Biochemist: The target is a 2Fe-2S ferredoxin from Alphaproteobacteria: MVRLRGHHLLCLLTFVGEGYTPAFTGNFRLIAARLSNGEAIEIVEGPDDICVPMLDRPEAHCRNTDIRDRDAWALAAIGERLGIALKAGSILNLDGQRLDALRAAFAAGLIRAACHECEWSGFCTRIARDGFEGTLVQS

The starting design is a 77-residue minibinder: SHHISRFWRDPRFYRLFFRYLMRYAASGGKGDPEELFRELLEEYREEGEAVDITEEEEEELMEEFLELVAEMKASRQ

Modelled complex:
């Protein structure tokens, strides 16, 4: 299973294959391929599989305390949209219908409370506005 | 003039665009973001595909880049 924290469920919707470092980007591209092939997600607290290449780097913010609130907001919003309860330990399968539903909600601004303080929020908005073209998580 | 939406539909372009934003962020917001954007365009043109970018499109893309830099700085407080 891919281990993901709450707000990374939002990041995967707009991931276009670029990130903080070549190692981060390469790791996220592999995770995107696993998710695109239907691999299930385990919801976790704290650093997850996406964070692994960044744990030692000073530019990473995976350990910031405000990120826990963003994780909780993302899980609540996504859970409500999908009609399921999501918390640490939950197992989530993102099929094409769920991906489409989450992307539509993201584009409408309905699930983006966790993006409020994200430094990339404007870029992700532009990806959503243009129909998520070039995003790597597909079904 | 032409709409810049075609660049947002071009994976080569918006991946370079985001890479340069990340480079600026990794530097701690140091350096000249206008110069960084010009480097981005130079790299995009050199990737072997002919791209006709008008002066007006370049100015609009520069404004977008600078707006995103400003948003990034505001979020870091």
């Amino acid at each position: 299973m891919v281990r993901l924290r709450g707000h990374h469920l939002l990041c995967l919707l707009t991931f276009v294959g670029e990130g903080y470092t070549p190692a981060f980007t390469g790791n996220f591209r592999l995770i995107a391929a696993r998710l695109s092939n239907g691999e299930a997600i385990e919801i976790v607290e704290g650093p997850d599989d996406i964070c692994v290449p960044m744990l030692d780097r000073p530019e990473a913010h995976c350990r910031n305390t405000d990120i826990r609130d963003r994780d909780a907001w993302a899980l609540a919003a996504i859970g409500e949209r999908l009609g399921i309860a999501l918390k640490a330990g939950s197992i989530l399968n993102l099929d094409g219908q769920r991906l489409d539903a989450l992307r539509a909600a993201f584009a409408a601004g309905l699930i983006r409370a966790a993006c409020h303080e994200c430094e990339w929020s404007g870029f992700c908005t532009r990806i959503a506005r243009d129909g998520f073209e070039g995003t790597l998580v597909q079904s | 003039s032409h709409h810049i939406s075609r660049f947002w539909r071009d994976p080569r372009f918006y991946r370079l665009f985001f890479r340069y934003l990340m480079r600026y962020a990794a530097s701690g917001g140091k350096g000249d973001p206008e110069e960084l954007f010009r480097e981005l365009l130079e790299e995009y043109r050199e990737e072997g595909e002919a791209v006709d970018i008008t002066e007006e499109e370049e100015e609009e893309l520069m404004e977008e880049f600078l707006e995103l830099v400003a948003e990034m700085k505001a979020s870091r407080q």

Structural biologist: Every structure and effect we discuss is predicted, and none comes from a measurement.

Biochemist: Binder Glu59, in helix 3, has no known partner because the starting design has no reliable placement on the target. If I introduce Glu59Arg, does predicted binding go down?

Structural biologist: No, it holds about steady. The placement is still uncertain after the charge reversal, so there are no contacts to interpret. The starting design remains our baseline.

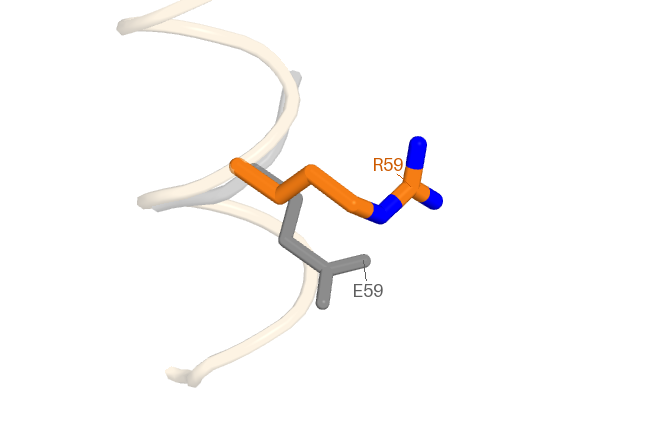
Glu59Arg, with the old side chain gray and the new one orange; target residues, blue in close-ups, are too distant to appear here. These views use one predicted model apiece and draw its polar contacts as dashes; a bond that most other predictions lack is treated as absent in the text.

Biochemist: Binder Arg76, also in helix 3, has no assignable contacts either. Is the Arg76Tyr candidate predicted to bind worse?

Structural biologist: Yes, worse. It also lacks a dependable binding position, which leaves the decline unexplained. We keep arginine.

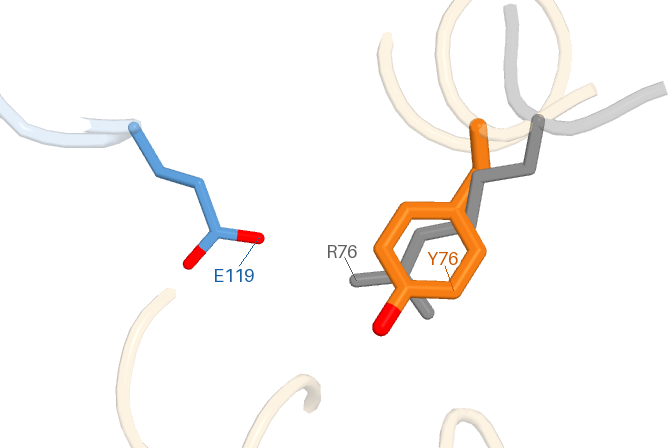
Arg76Tyr near target Glu119, with the old binder laid onto the new pose.

Biochemist: Take Pro11Ala/Tyr20Ile/Ala25Arg/Gly31Ala. The first three are in binder helix 1 and the fourth is in a loop, all without defined partners. Does predicted binding rise?

Structural biologist: Yes, it rises, and this becomes the baseline. The binder now has a defined position, with its Arg25 lying against target Glu119 and Trp120 and forming a salt bridge to that glutamate. The other new residues make no consistent contact. Arginine plausibly suits this spot, offering a long stem for packing and a positive tip for the acid, but the four changes come together, so none can take sole credit.

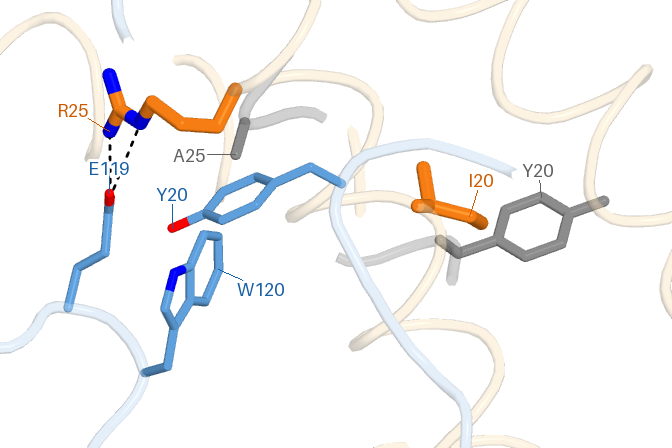
Ala25Arg and Tyr20Ile, with target Tyr20, Glu119 and Trp120.

Biochemist: In binder helix 1, Ala11 has no regular partner, Arg15 hydrogen-bonds to the target's Val16 backbone and touches its Glu18, and Phe18 rests against target Glu18, Trp120 and Phe123. Is Ala11Arg/Arg15Ile/Phe18Tyr worth pursuing for binding?

Structural biologist: No, it is predicted to bind worse, and its placement becomes uncertain. Isoleucine cannot make arginine's side-chain hydrogen bond, and tyrosine brings a polar hydroxyl toward an aromatic patch. Either could hurt, as could the new charge at binder position 11. The baseline stands.

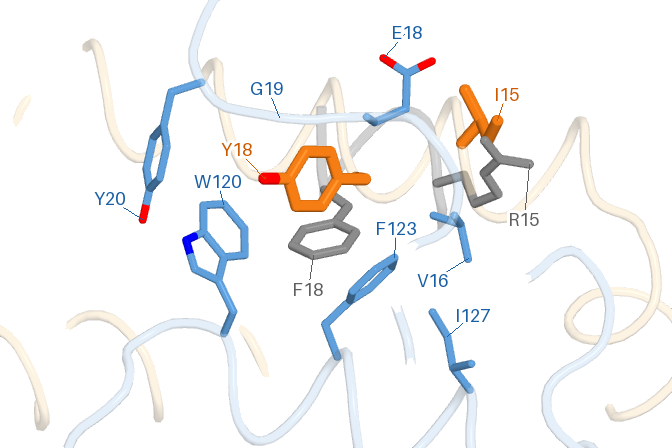
Phe18Tyr and Arg15Ile, with target residues including Val16, Glu18, Trp120 and Phe123.

Biochemist: Binder Met72, in helix 3, only grazes target Glu119. Is Met72Asn expected to increase affinity?

Structural biologist: No, little change is expected. The shorter, polar asparagine makes no lasting contact, suggesting that the light touch contributes little. Methionine stays.

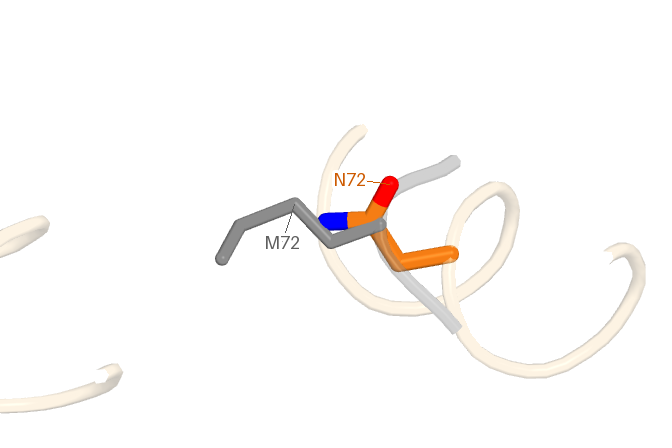
Met72Asn, with the old binder laid onto the new pose and no target residue close enough to draw.

Biochemist: Back to binder Arg15, which meets the target's Val16 backbone and Glu18. Is Arg15Asp likely to harm binding?

Structural biologist: Yes, it is predicted to be very harmful, and the binder no longer docks convincingly. Aspartate is short, cannot donate that hydrogen bond, and would put negative charge beside target Glu18. Lost contact and repulsion probably both count, so we retain arginine.

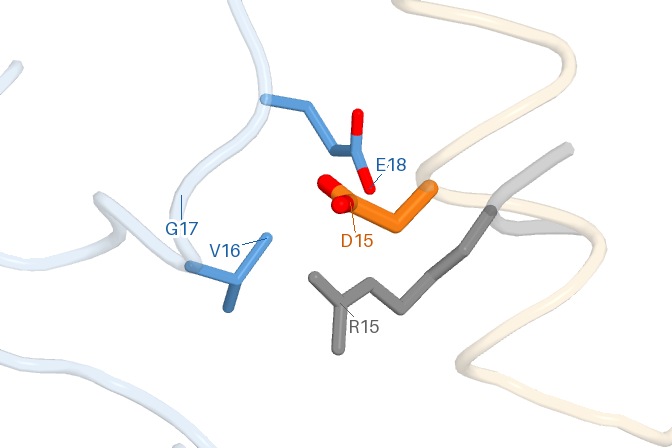
Arg15Asp laid onto the earlier design's pose, with target Val16, Gly17 and Glu18.

Biochemist: Binder Arg25 pairs with target Glu119 and leans on target Trp120. If I introduce Arg25Gln, does predicted binding go down?

Structural biologist: Yes, it drops sharply, and no trustworthy pose remains. Glutamine is polar but shorter and neutral, so it cannot preserve the salt bridge. This single change shows that the baseline depends on Arg25, probably for its charge and reach, and it stays.

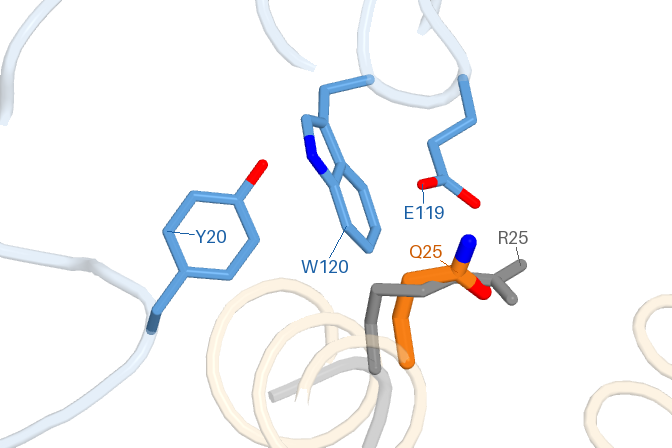
Arg25Gln laid onto the earlier design's pose, with target Tyr20, Glu119 and Trp120.

Biochemist: In this baseline, binder Arg76 also forms a salt bridge to target Glu119. Is the Arg76Leu candidate expected to bind worse?

Structural biologist: No, about equally. Leucine merely brushes that glutamate, so this bridge appears dispensable, perhaps because binder Arg25 already serves the same acid. With nothing gained, we keep the baseline.

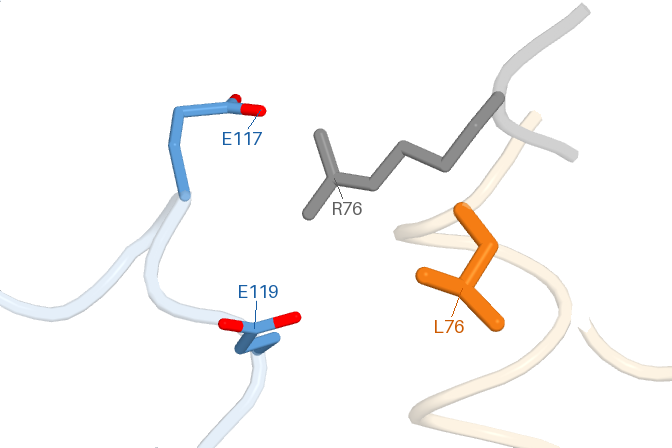
Arg76Leu, with target Glu117 and Glu119.

Biochemist: Binder Asp10 sits in the loop just before helix 1, without a stable target contact. Can you determine whether predicted binding rises after Asp10Pro?

Structural biologist: Yes, it rises. Proline has no stable partner either, so contacts don't explain the gain. Its ring restricts the backbone and might steady the entry into the helix. We carry Pro10 forward.

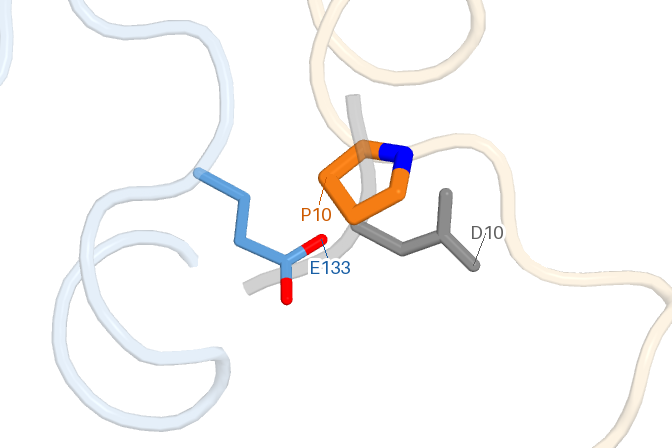
Asp10Pro near target Glu133, with the old binder laid onto the new pose.

Biochemist: In helix 1, binder Phe18 nestles against target Glu18, Gly19, Trp120 and Phe123, while binder Arg19 forms a salt bridge to that glutamate. Is Phe18Trp/Arg19Val worth pursuing for binding?

Structural biologist: No, its computed binding is worse. Tryptophan keeps the same neighbours and adds a hydrogen bond to the target's Gly19 backbone, but valine hardly reaches target Glu18, and binder Arg25 loses its packing against target Trp120. The larger ring or the loss of binder Arg19 may outweigh the new bond; this pair cannot tell us which. Neither change is kept.

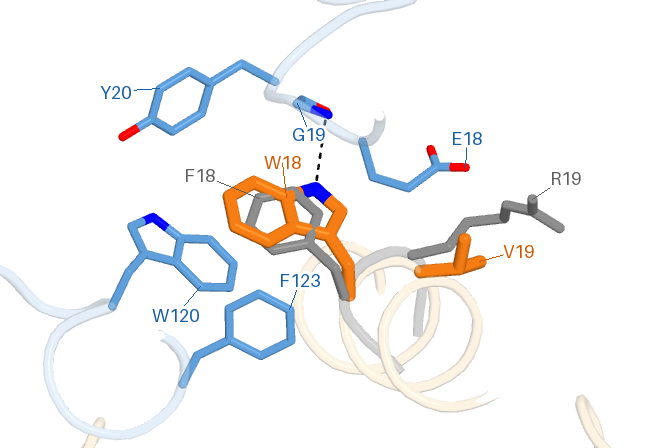
Phe18Trp/Arg19Val, with target Glu18, Gly19, Tyr20, Trp120 and Phe123.

Biochemist: Binder Val69, in helix 3, makes no persistent contact with the target. Is Val69Ala expected to increase affinity?

Structural biologist: Yes, an increase is expected, and Ala69 joins the baseline. Alanine finds no partner, and binder Arg25 even loses its packing against target Trp120, so the contacts offer no explanation. A smaller side chain may let the binder's helices settle differently.

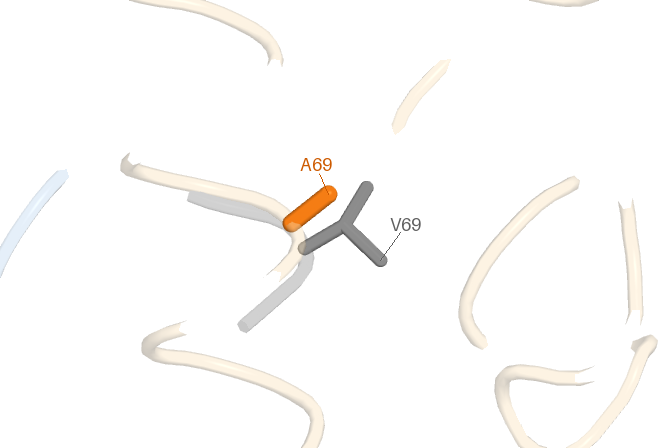
Val69Ala, with no target residue close enough to draw.

Biochemist: Binder Arg19 now simply rests against target Glu18. Is Arg19Lys likely to harm binding?

Structural biologist: No, it is likely neutral. Lysine keeps the packing and forms a salt bridge with that glutamate, yet brings no overall gain. Either long, positive side chain seems adequate here, and arginine remains.

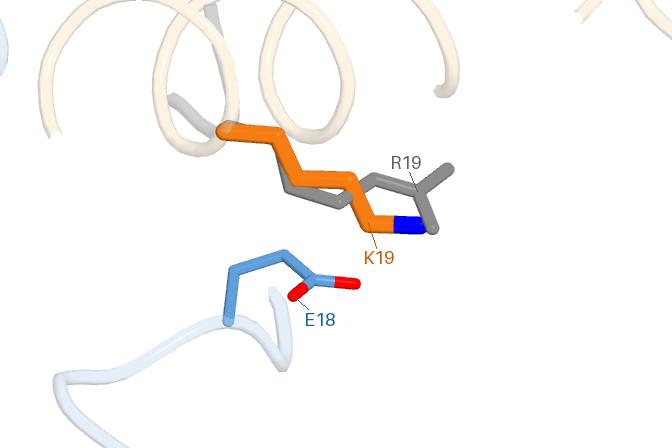
Arg19Lys, with target Glu18.

Biochemist: Binder Leu68, in helix 3, fits against target Gly122, Phe123 and Arg126. If I introduce Leu68Phe, does predicted binding go down?

Structural biologist: Yes, it drops steeply. Phenylalanine still meets target Gly122 and Phe123, but trades Arg126 for Trp120. The target helix may leave room for leucine while a bigger, rigid ring disturbs the fit. We keep Leu68.

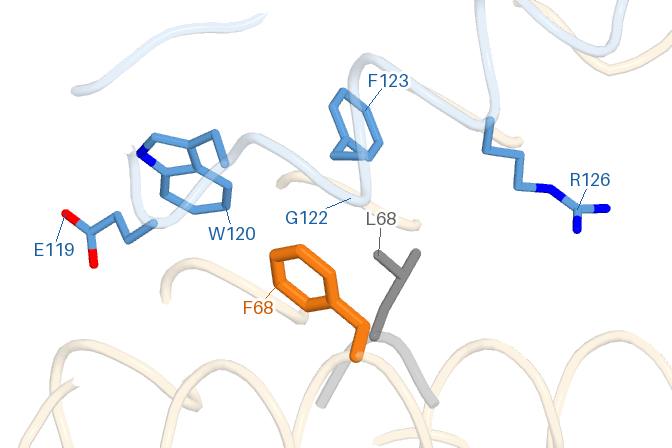
Leu68Phe, with target Glu119, Trp120, Gly122, Phe123 and Arg126.

Biochemist: Binder Phe17, in helix 1, touches target Phe123. Is the Phe17Leu candidate predicted to bind worse?

Structural biologist: No, better. Leucine preserves that contact, and binder Arg25 regains its packing against target Trp120. An aromatic ring seems unnecessary here, and a smaller hydrophobic group may let the helix seat more comfortably. This is the new baseline.

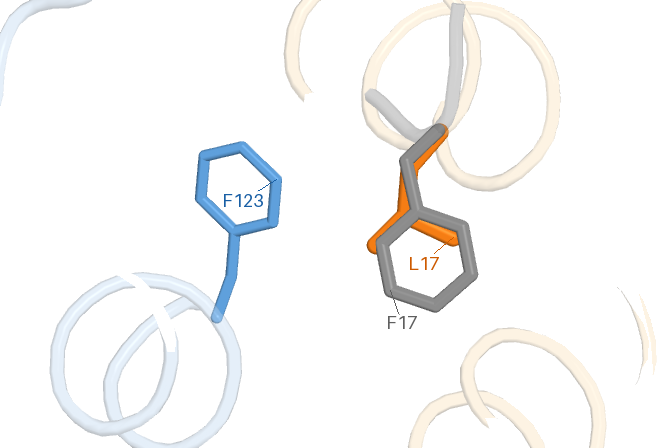
Phe17Leu, with target Phe123.

Biochemist: The binder's Trp8 in a loop, Arg23 in helix 1 and Glu60 in helix 3 all lack consistent target contacts. Does predicted binding rise after Trp8Arg/Arg23Ala/Glu60Ala?

Structural biologist: Yes, it rises, and all three are carried forward. None of the replacements engages the target steadily, though binder Leu21 switches from target Trp120 to Phe123. That suggests an indirect adjustment, but the contacts reveal neither the cause nor which change matters.

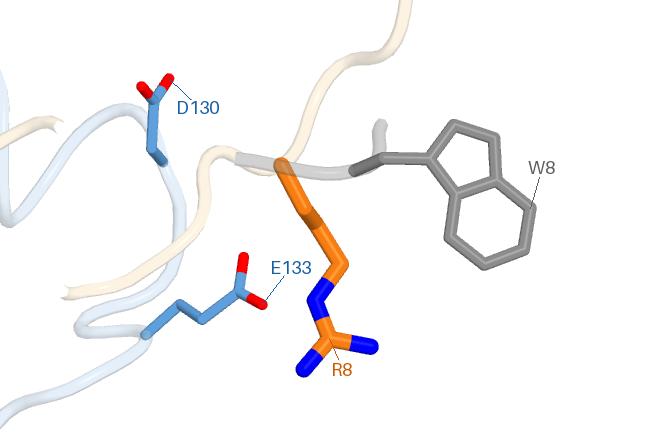
Trp8Arg near target Asp130 and Glu133, with the old binder laid onto the new pose.

Biochemist: Binder Ala26 in helix 1 and Ile53 in a loop also have no regular target partners. Is Ala26Asp/Ile53Met worth pursuing for binding?

Structural biologist: Yes, it is predicted to bind better, and we adopt both. Neither new residue holds a target contact. Binder Leu21 regains target Trp120, while binder Ala11 loses its contact with target Gly134, and binder Tyr14 loses both its packing against target Arg126 and its hydrogen bond to that residue's backbone. These mixed shifts don't account for the gain, and the two changes cannot be separated.

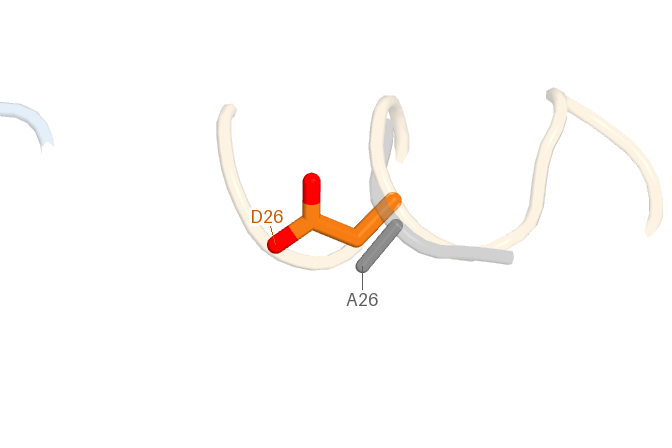
Ala26Asp, with no target residue close enough to draw.

Biochemist: Which design is best overall?

Structural biologist: That last candidate, which has a confidently modelled interface and far better predicted binding than the start: SHHISRFRRPARFYRLLFRILMAYRDSGGKADPEELFRELLEEYREEGEAVDMTEEEEEALMEEFLELAAEMKASRQ

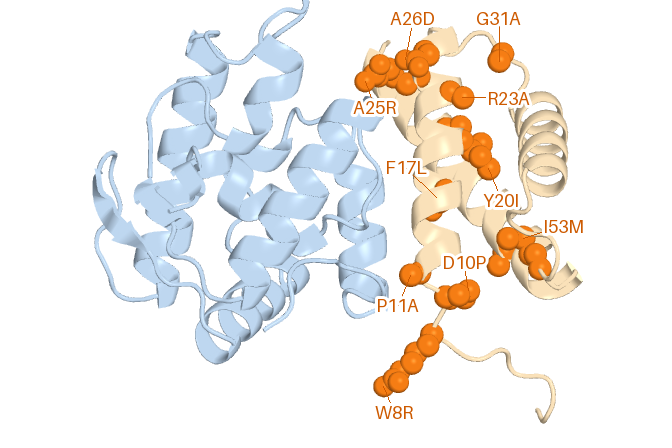
The final complex, with the target pale blue, the binder pale orange and side chains that differ from the start as orange spheres.

Biochemist: What does this target want from a binder?

Structural biologist: The predictions favor a hydrophobic centre bordered by complementary charges. Binder Leu17, Phe18, Leu21, Met22, Leu68 and Met72 cover the patch around target Trp120 and Phe123. Size appears to matter: leucine beats phenylalanine at binder position 17, and does so by a wide margin at 68. Phenylalanine is the safest choice at 18, although its alternatives appear only alongside other changes.

At the border, the strongest evidence is for binder Arg15 beside target Val16 and Glu18, and binder Arg25 against target Glu119 and Trp120. Binder position 19 accepts arginine or lysine. The final model also pairs binder Arg8 with target Glu133, binder Arg9 and Tyr14 with target Asp130, and binder Glu64, Glu67 and Glu71 with target Arg126, though no candidate tests those pairings individually. Outside direct contact, the predictions favor Pro10 and Ala69 in the binder.

Above all, they argue against an acid at binder position 15, a shorter neutral side chain at 25, and a bulky ring at 68.